Designing an antibody Fv against molybdopterin converting factor subunit 1

The target is molybdopterin converting factor subunit 1 from unclassified Gammaproteobacteria: MKVLFFAALRETMGQSEIEILLESPITVAALKSMIKLPNGETLNAASRTQTIMTAVDQEMVDDSAMVSVASEVAFFPPVTGG

The starting Fv, numbered sequentially along each chain: VH: QVQLQQSGPGLVKPSGTLSLTCAVSGASDSILERWSWVRQSPGRGLEWIGGISSFGTILYSPSLKSRVTMSVDQPKNQFSLHLTSVTAADTAVYYCARNNLFSHYWGQGTLVTVSS VL: DIQLTQSPSSLSVSVGDRVTITCRASQAISKVLAWYQQKPGKAPKLLLYAVDKLQSGVPSRFSGSGSGTDFTLTISSLQPEDFATYYCQHYRRSWFFGGGTKVEIK

Computed backbone of the complex, before any changes:
Amino acid sequence: MKVLFFAALRETMGQSEIEILLESPITVAALKSMIKLPNGETLNAASRTQTIMTAVDQEMVDDSAMVSVASEVAFFPPVTGG
Amino acid sequence: QVQLQQSGPGLVKPSGTLSLTCAVSGASDSILERWSWVRQSPGRGLEWIGGISSFGTILYSPSLKSRVTMSVDQPKNQFSLHLTSVTAADTAVYYCARNNLFSHYWGQGTLVTVSS
Amino acid sequence: DIQLTQSPSSLSVSVGDRVTITCRASQAISKVLAWYQQKPGKAPKLLLYAVDKLQSGVPSRFSGSGSGTDFTLTISSLQPEDFATYYCQHYRRSWFFGGGTKVEIK
């Protein structure tokens, strides 16, 4: 499964995408725990101190949403209008 | 402002290839952008032809899959459509579209007529 | 494959009328649904995305609702510039369009 990062989060991650191996569907929360920032902290832990938005298949979702190998998943910071 | 400019010939001979290009200008700070081609004719309404996601996934309409290809030239911010073996049934107004999570943009449309 | 059925296919209405247009999906879909307005010779114009999110610059008399299989576009008080054809769209991966609803002057 390919995961994309946008805006300032892409810069924090140091890359625009990662590949995650999934054998079965998991929650977005579990997925965030599998992803590490360059400083070693998980994305789940980082989300406790800063808001991280999630989209799955073009839908904005919360951490309880399910993802599978076919899902198109993106993480990004809150987007200000205009 | 994001603007989509379409270019390509408006007349194509039967059995030929319809080729269109869409160029994007303006601010590019978008999340989960997708490119698509859509066509519209009196008998068919709005018909999705296919598209390319930010993930690099290419999907084509099942009815056109055998005749259609799409590509992105990232340095030029250009999105291209090729539809082969055209007939009169392919006569339509062709639109390129670009949408992200929060905004959907459309080109002005190109009338393509398939005629000898 | 998802089919979107719009009803009615056309409306004859007067300025000031409340207009309701429905879009029914052949199976339950996510809230990745948009509404467009199209006038003759023009590209479709986005009104609403994500069911009920108003696009910038679109008047507040337009609103959207729905979930599952049933979705609605409402124009609270029709204005002269609102005579047009309206389309729903599901845009999750492949795109699906409704057949359109033509709103005409009575």

Every structure and binding effect here is a computed prediction, not a measurement.

1. VH L101->N + VL Y91->P underperforms badly in silico. In the parent sequence, VH L101 in CDR-H3 rests against target A55, Q58 and F76, while VL Y91 grazes Q58. The mutant has no reliable pose. A polar amide on a largely hydrophobic patch could be responsible, as could proline distorting CDR-L3.

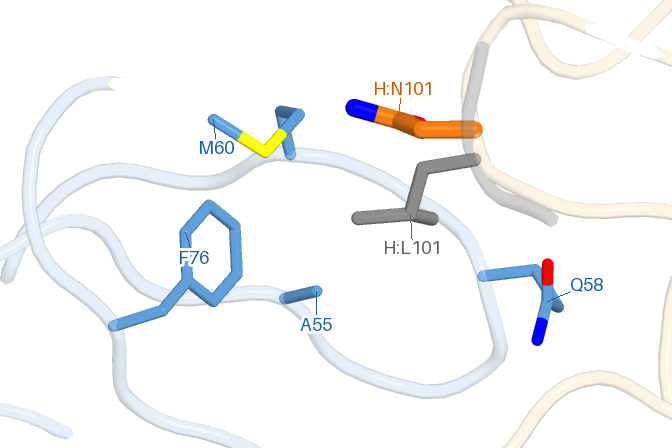
VH L101->N overlaid on the parent pose, with the old side chain gray, the new one orange, and target A55, Q58, M60 and F76 blue. These views use one predicted model apiece and draw its polar contacts as dashes; the discussion ignores those that don't recur across predictions.

2. VH I31->F + VH F55->Y is predicted to diminish binding sharply. In CDR-H1, F31 keeps target F6 and F76 and adds V79. In CDR-H2, Y55 hydrogen-bonds to the target V73 backbone but loses K2, and VH T57 loses its bond to E72. The extra bulk may unseat these loops.

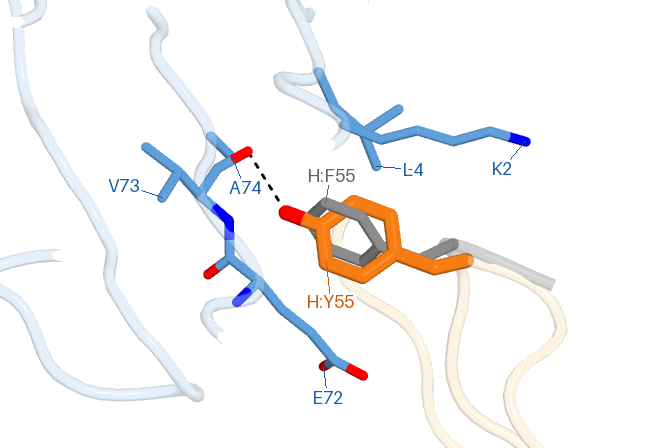
VH F55->Y with target K2, L4, E72 and V73.

3. With VH S30->F + VH I58->S + VL R93->K, predicted binding falls steeply. VL R93 had formed a salt bridge with target D57 and a hydrogen bond to the A70 backbone. VH S30 only brushed F6, and VH I58 had no stable contact. Without a dependable pose, the cause stays open.

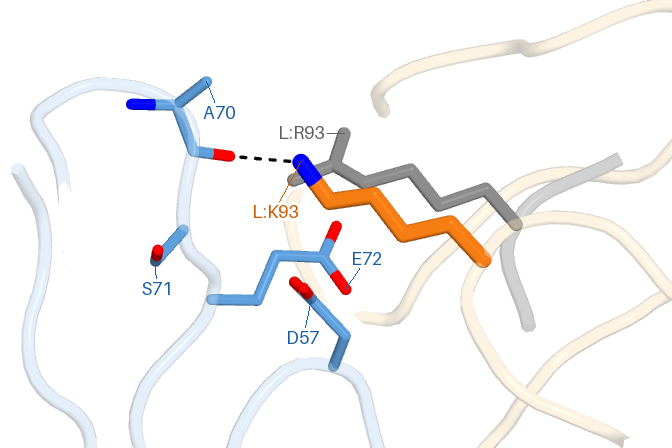
VL R93->K with target D57, A70 and E72.

4. VH S30->G + VL V32->A outperforms in silico and becomes the parent sequence. VH G30 still skims target F6. VL V32 in CDR-L1 had pressed on Q58 and E59, whereas alanine only grazes Q58, and VL Y91 and R93 now pack against Q58 and D57, respectively. The smaller side chain may let CDR-L3 settle closer, though the glycine could also contribute.

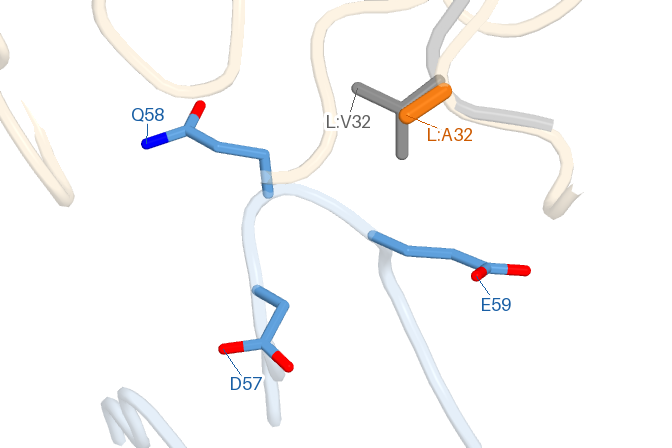
VL V32->A with target D57, Q58 and E59.

5. VL Y91->F alone underperforms by a wide margin in silico. The ring still lies against target Q58, but VH R34 and S53 lose their polar links to E72, and VL R92 loses packing on D57. The hydroxyl may help organize the binding site, although the contacts don't show how.

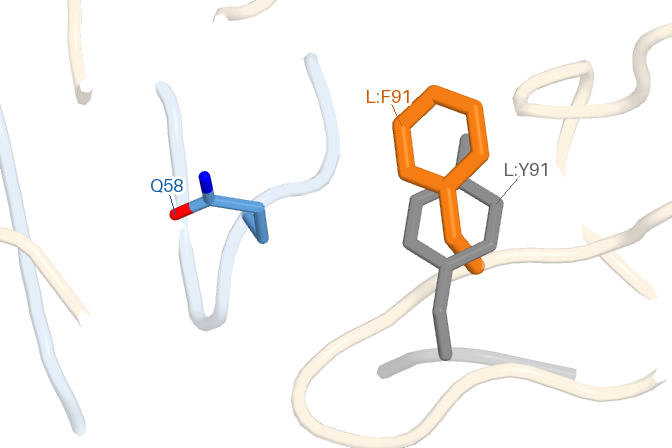
VL Y91->F with target Q58.

6. VH F55->I is predicted to boost binding and is carried forward. Isoleucine keeps target K2 and E72 but gives up L4 and V73. VH L32 gains packing on A55 and E72, and VH S53 on E72, while some hydrogen bonds to E72 and A70 disappear. A compact side chain seems to let its neighbors sit closer to the target's strands.

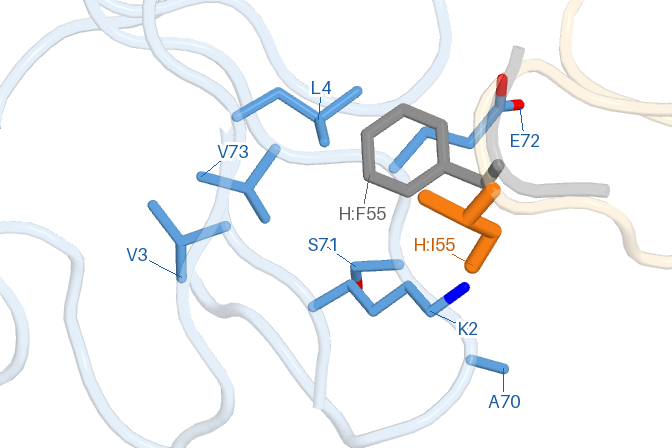
VH F55->I with target K2, L4, E72 and V73.

7. VH L32->F + VH R34->L greatly diminishes predicted binding. F32 extends leucine's footprint on target A55, E72 and A74 to L4, Q58 and V73. However, L34 cannot make arginine's salt bridge to E72, and the backbone bonds from VH S54 to E72 and VH L101 to Q58 go too. The added packing probably can't offset those polar losses.

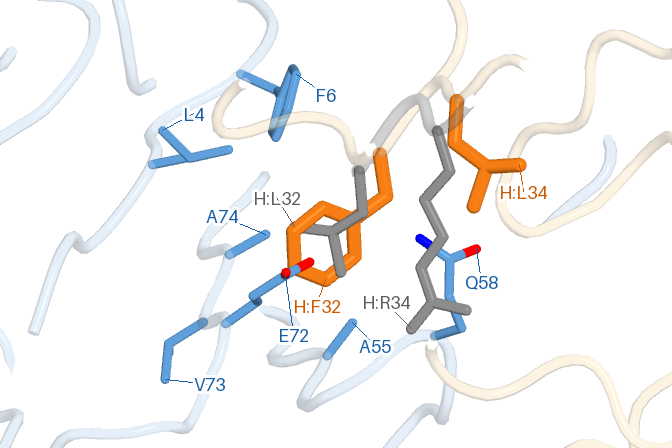
VH L32->F + VH R34->L with target L4, A55, Q58, E72 and A74.

8. VH D29->N + VH L101->V + VL R93->V leaves predicted binding about level, so the parent sequence stays. Salt bridges from VH D29 to target R10 and VL R93 to D57 vanish, and VH V101 holds only Q58 and M60. VH F102 may compensate by reaching M60 and F76, as may a new bridge from VL R92 to E59.

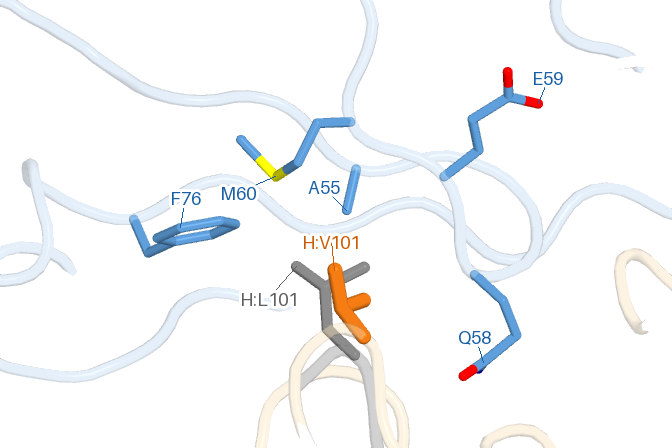
VH L101->V with target A55, Q58, M60 and F76.

9. VH L32->R + VH F102->Y + VL Y91->H underperforms severely in silico. The original residues contacted target A55, E72 and A74 (VH L32), V79 (VH F102) and Q58 (VL Y91). The mutant cannot be placed reliably. Burying a charge beside two alanines is plausibly costly, but replacing VL Y91 could also account for it.

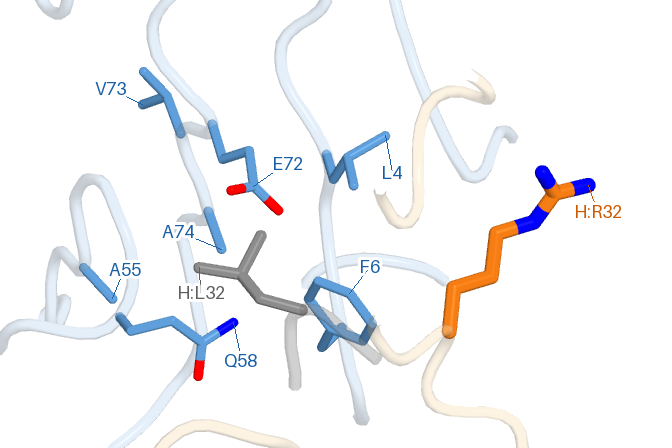
VH L32->R overlaid on the parent pose, with target A55, Q58, E72 and A74.

10. For VH I31->Y + VH R34->H, the prediction is much weaker binding. Y31 retains target F6 and F76. H34 hydrogen-bonds to Q58 and E72, but the salt bridge is gone, as is VH L101's backbone bond to Q58. Mostly neutral histidine may be a poor partner for glutamate, or the ring at VH 31 may be too large.

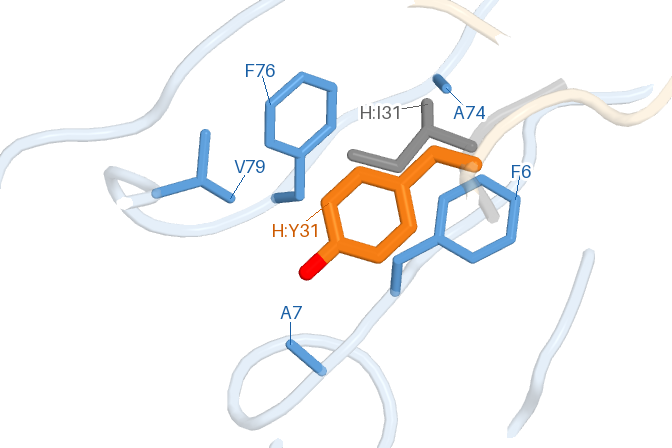
VH I31->Y with target F6, A74 and F76.

11. VH R34->S + VH S54->G is predicted to diminish binding considerably. Serine is too short to replace arginine's bridge to target E72 and hardly reaches Q58, while G54 loses serine's side-chain and backbone bonds to E72. Stripping partners from this carboxylate is the likely problem.

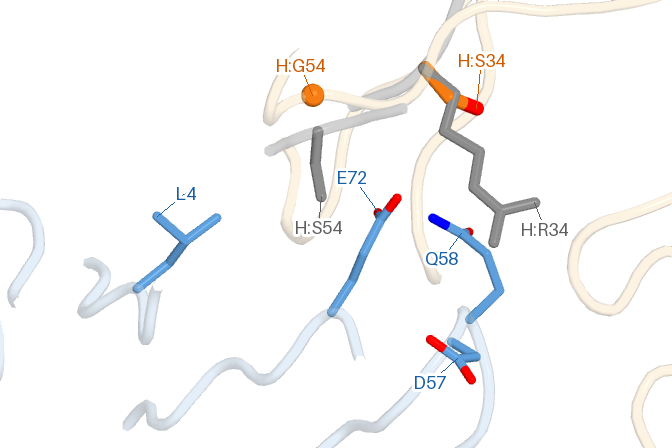
VH R34->S + VH S54->G with target Q58 and E72.

12. VH L32->I + VH N99->T underperforms in silico. I32 keeps leucine's contacts, T99 loses a faint touch on target Q58, and VH L101's backbone bond to Q58 breaks. Both new side chains are beta-branched and might shift the loops, but the contacts explain little.

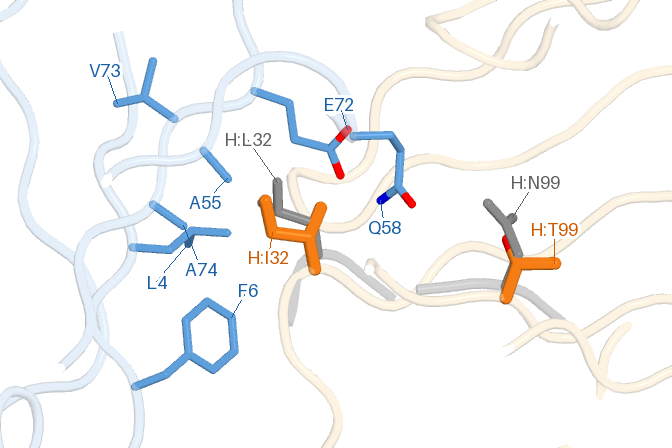
VH L32->I + VH N99->T with target A55, Q58, E72 and A74.

13. Predicted binding drops with VH L101->M + VL S30->D. Methionine loses target E59, F76 and the backbone bond to Q58. VL S30 had hydrogen-bonded to E59, and aspartate puts a negative charge beside it. Repulsion is a reasonable suspect, since the valine mutant sheds those same VH 101 contacts without a net penalty.

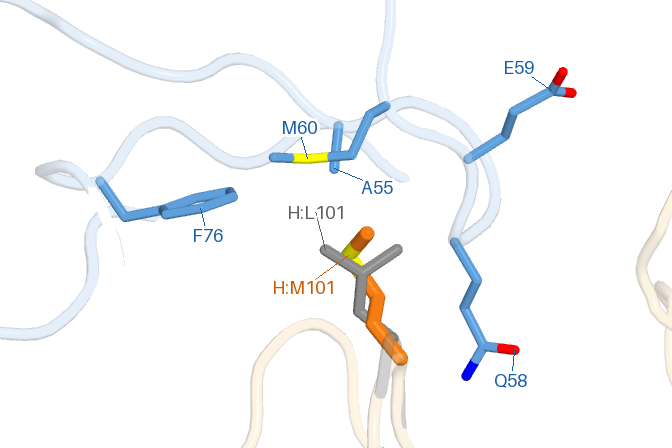
VH L101->M with target A55, Q58, M60 and F76.

14. VH D29->E + VH S54->K + VL R92->N also underperforms in silico. E29 preserves the bridge to target R10. K54 loses serine's bonds to E72 without forming a salt bridge, and VL N92 gives up arginine's bridge to D57. Weaker anchoring at either acidic residue could explain the decline.

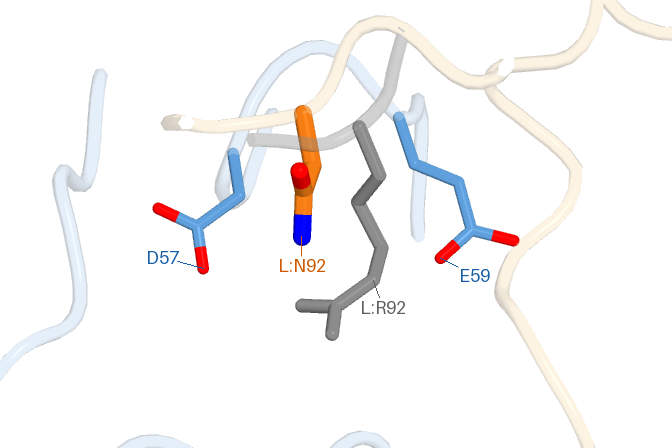
VL R92->N with target D57 and E59.

15. VH L32->M makes no appreciable difference in silico and is not kept. Methionine reproduces leucine's packing on target A55, E72 and A74 and its backbone bond to Q58, so a flexible hydrophobic side chain appears to fit equally well.

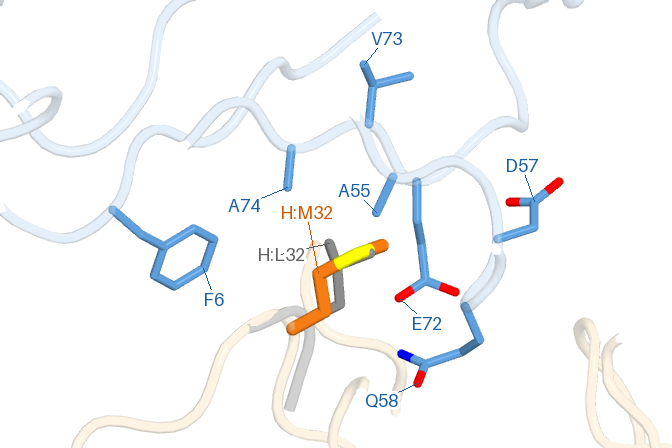
VH L32->M with target A55, Q58, E72 and A74.

16. VH L32->M + VH S53->L + VL K53->S outperforms the parent sequence in silico and replaces it. VH M32 adds packing on target Q58, VH L53 lies against E72 as serine did, and VL 53 has no stable contact either way. Backbone hydrogen bonds return between VH I55 and K2, and VL R93 and A70. Since methionine alone is neutral, the gain probably needs at least one other change, perhaps leucine covering more of E72's aliphatic stem.

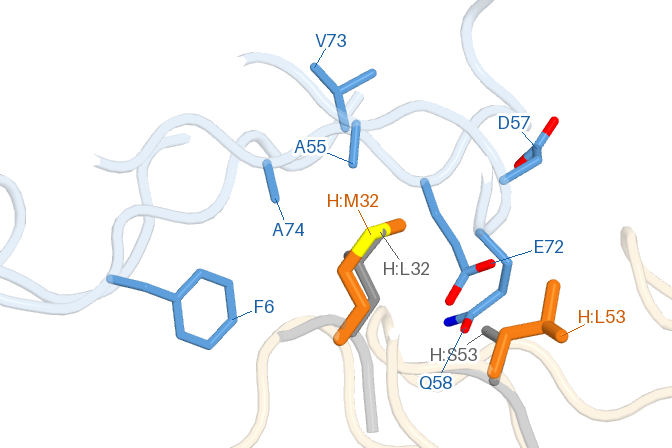
VH L32->M + VH S53->L with target A55, Q58, E72 and A74.

The best design carries VH S30->G + VH L32->M + VH S53->L + VH F55->I + VL V32->A + VL K53->S and is predicted to bind far better than the start, with a confidently modelled interface: VH: QVQLQQSGPGLVKPSGTLSLTCAVSGASDGIMERWSWVRQSPGRGLEWIGGILSIGTILYSPSLKSRVTMSVDQPKNQFSLHLTSVTAADTAVYYCARNNLFSHYWGQGTLVTVSS VL: DIQLTQSPSSLSVSVGDRVTITCRASQAISKALAWYQQKPGKAPKLLLYAVDSLQSGVPSRFSGSGSGTDFTLTISSLQPEDFATYYCQHYRRSWFFGGGTKVEIK

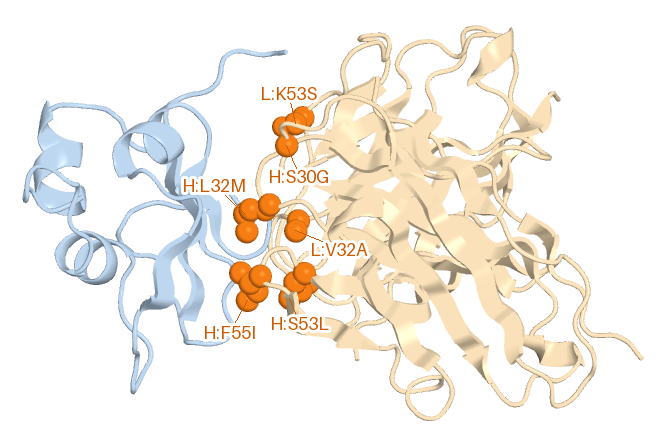
The final complex, with the target pale blue, the Fv pale orange and side chains that differ from the start as orange spheres.

On this target, the predictions favor moderately sized aliphatic side chains over the strands: VH I31 on F6 and F76, methionine or leucine at VH 32 on A55 and A74, VH I55 by K2 and L4, and VH L101 on A55, M60 and F76. VH F102 covers V79 alongside them.

On the target's loops, they favor VH R34 and S54 bonding to E72 with VH L53 packed beside it, tyrosine at VL 91 against Q58 with a small residue at VL 32, and arginines at VL 92 and 93 facing D57, though R93 can be replaced in one combination at no net cost.

They argue against removing VL Y91's hydroxyl or keeping phenylalanine at VH 55. With less certainty, because these changes come in combinations, they also disfavor replacing VH R34 or S54, aromatic rings at VH 31 or 32, charge at VH 32, and an acidic side chain next to target E59.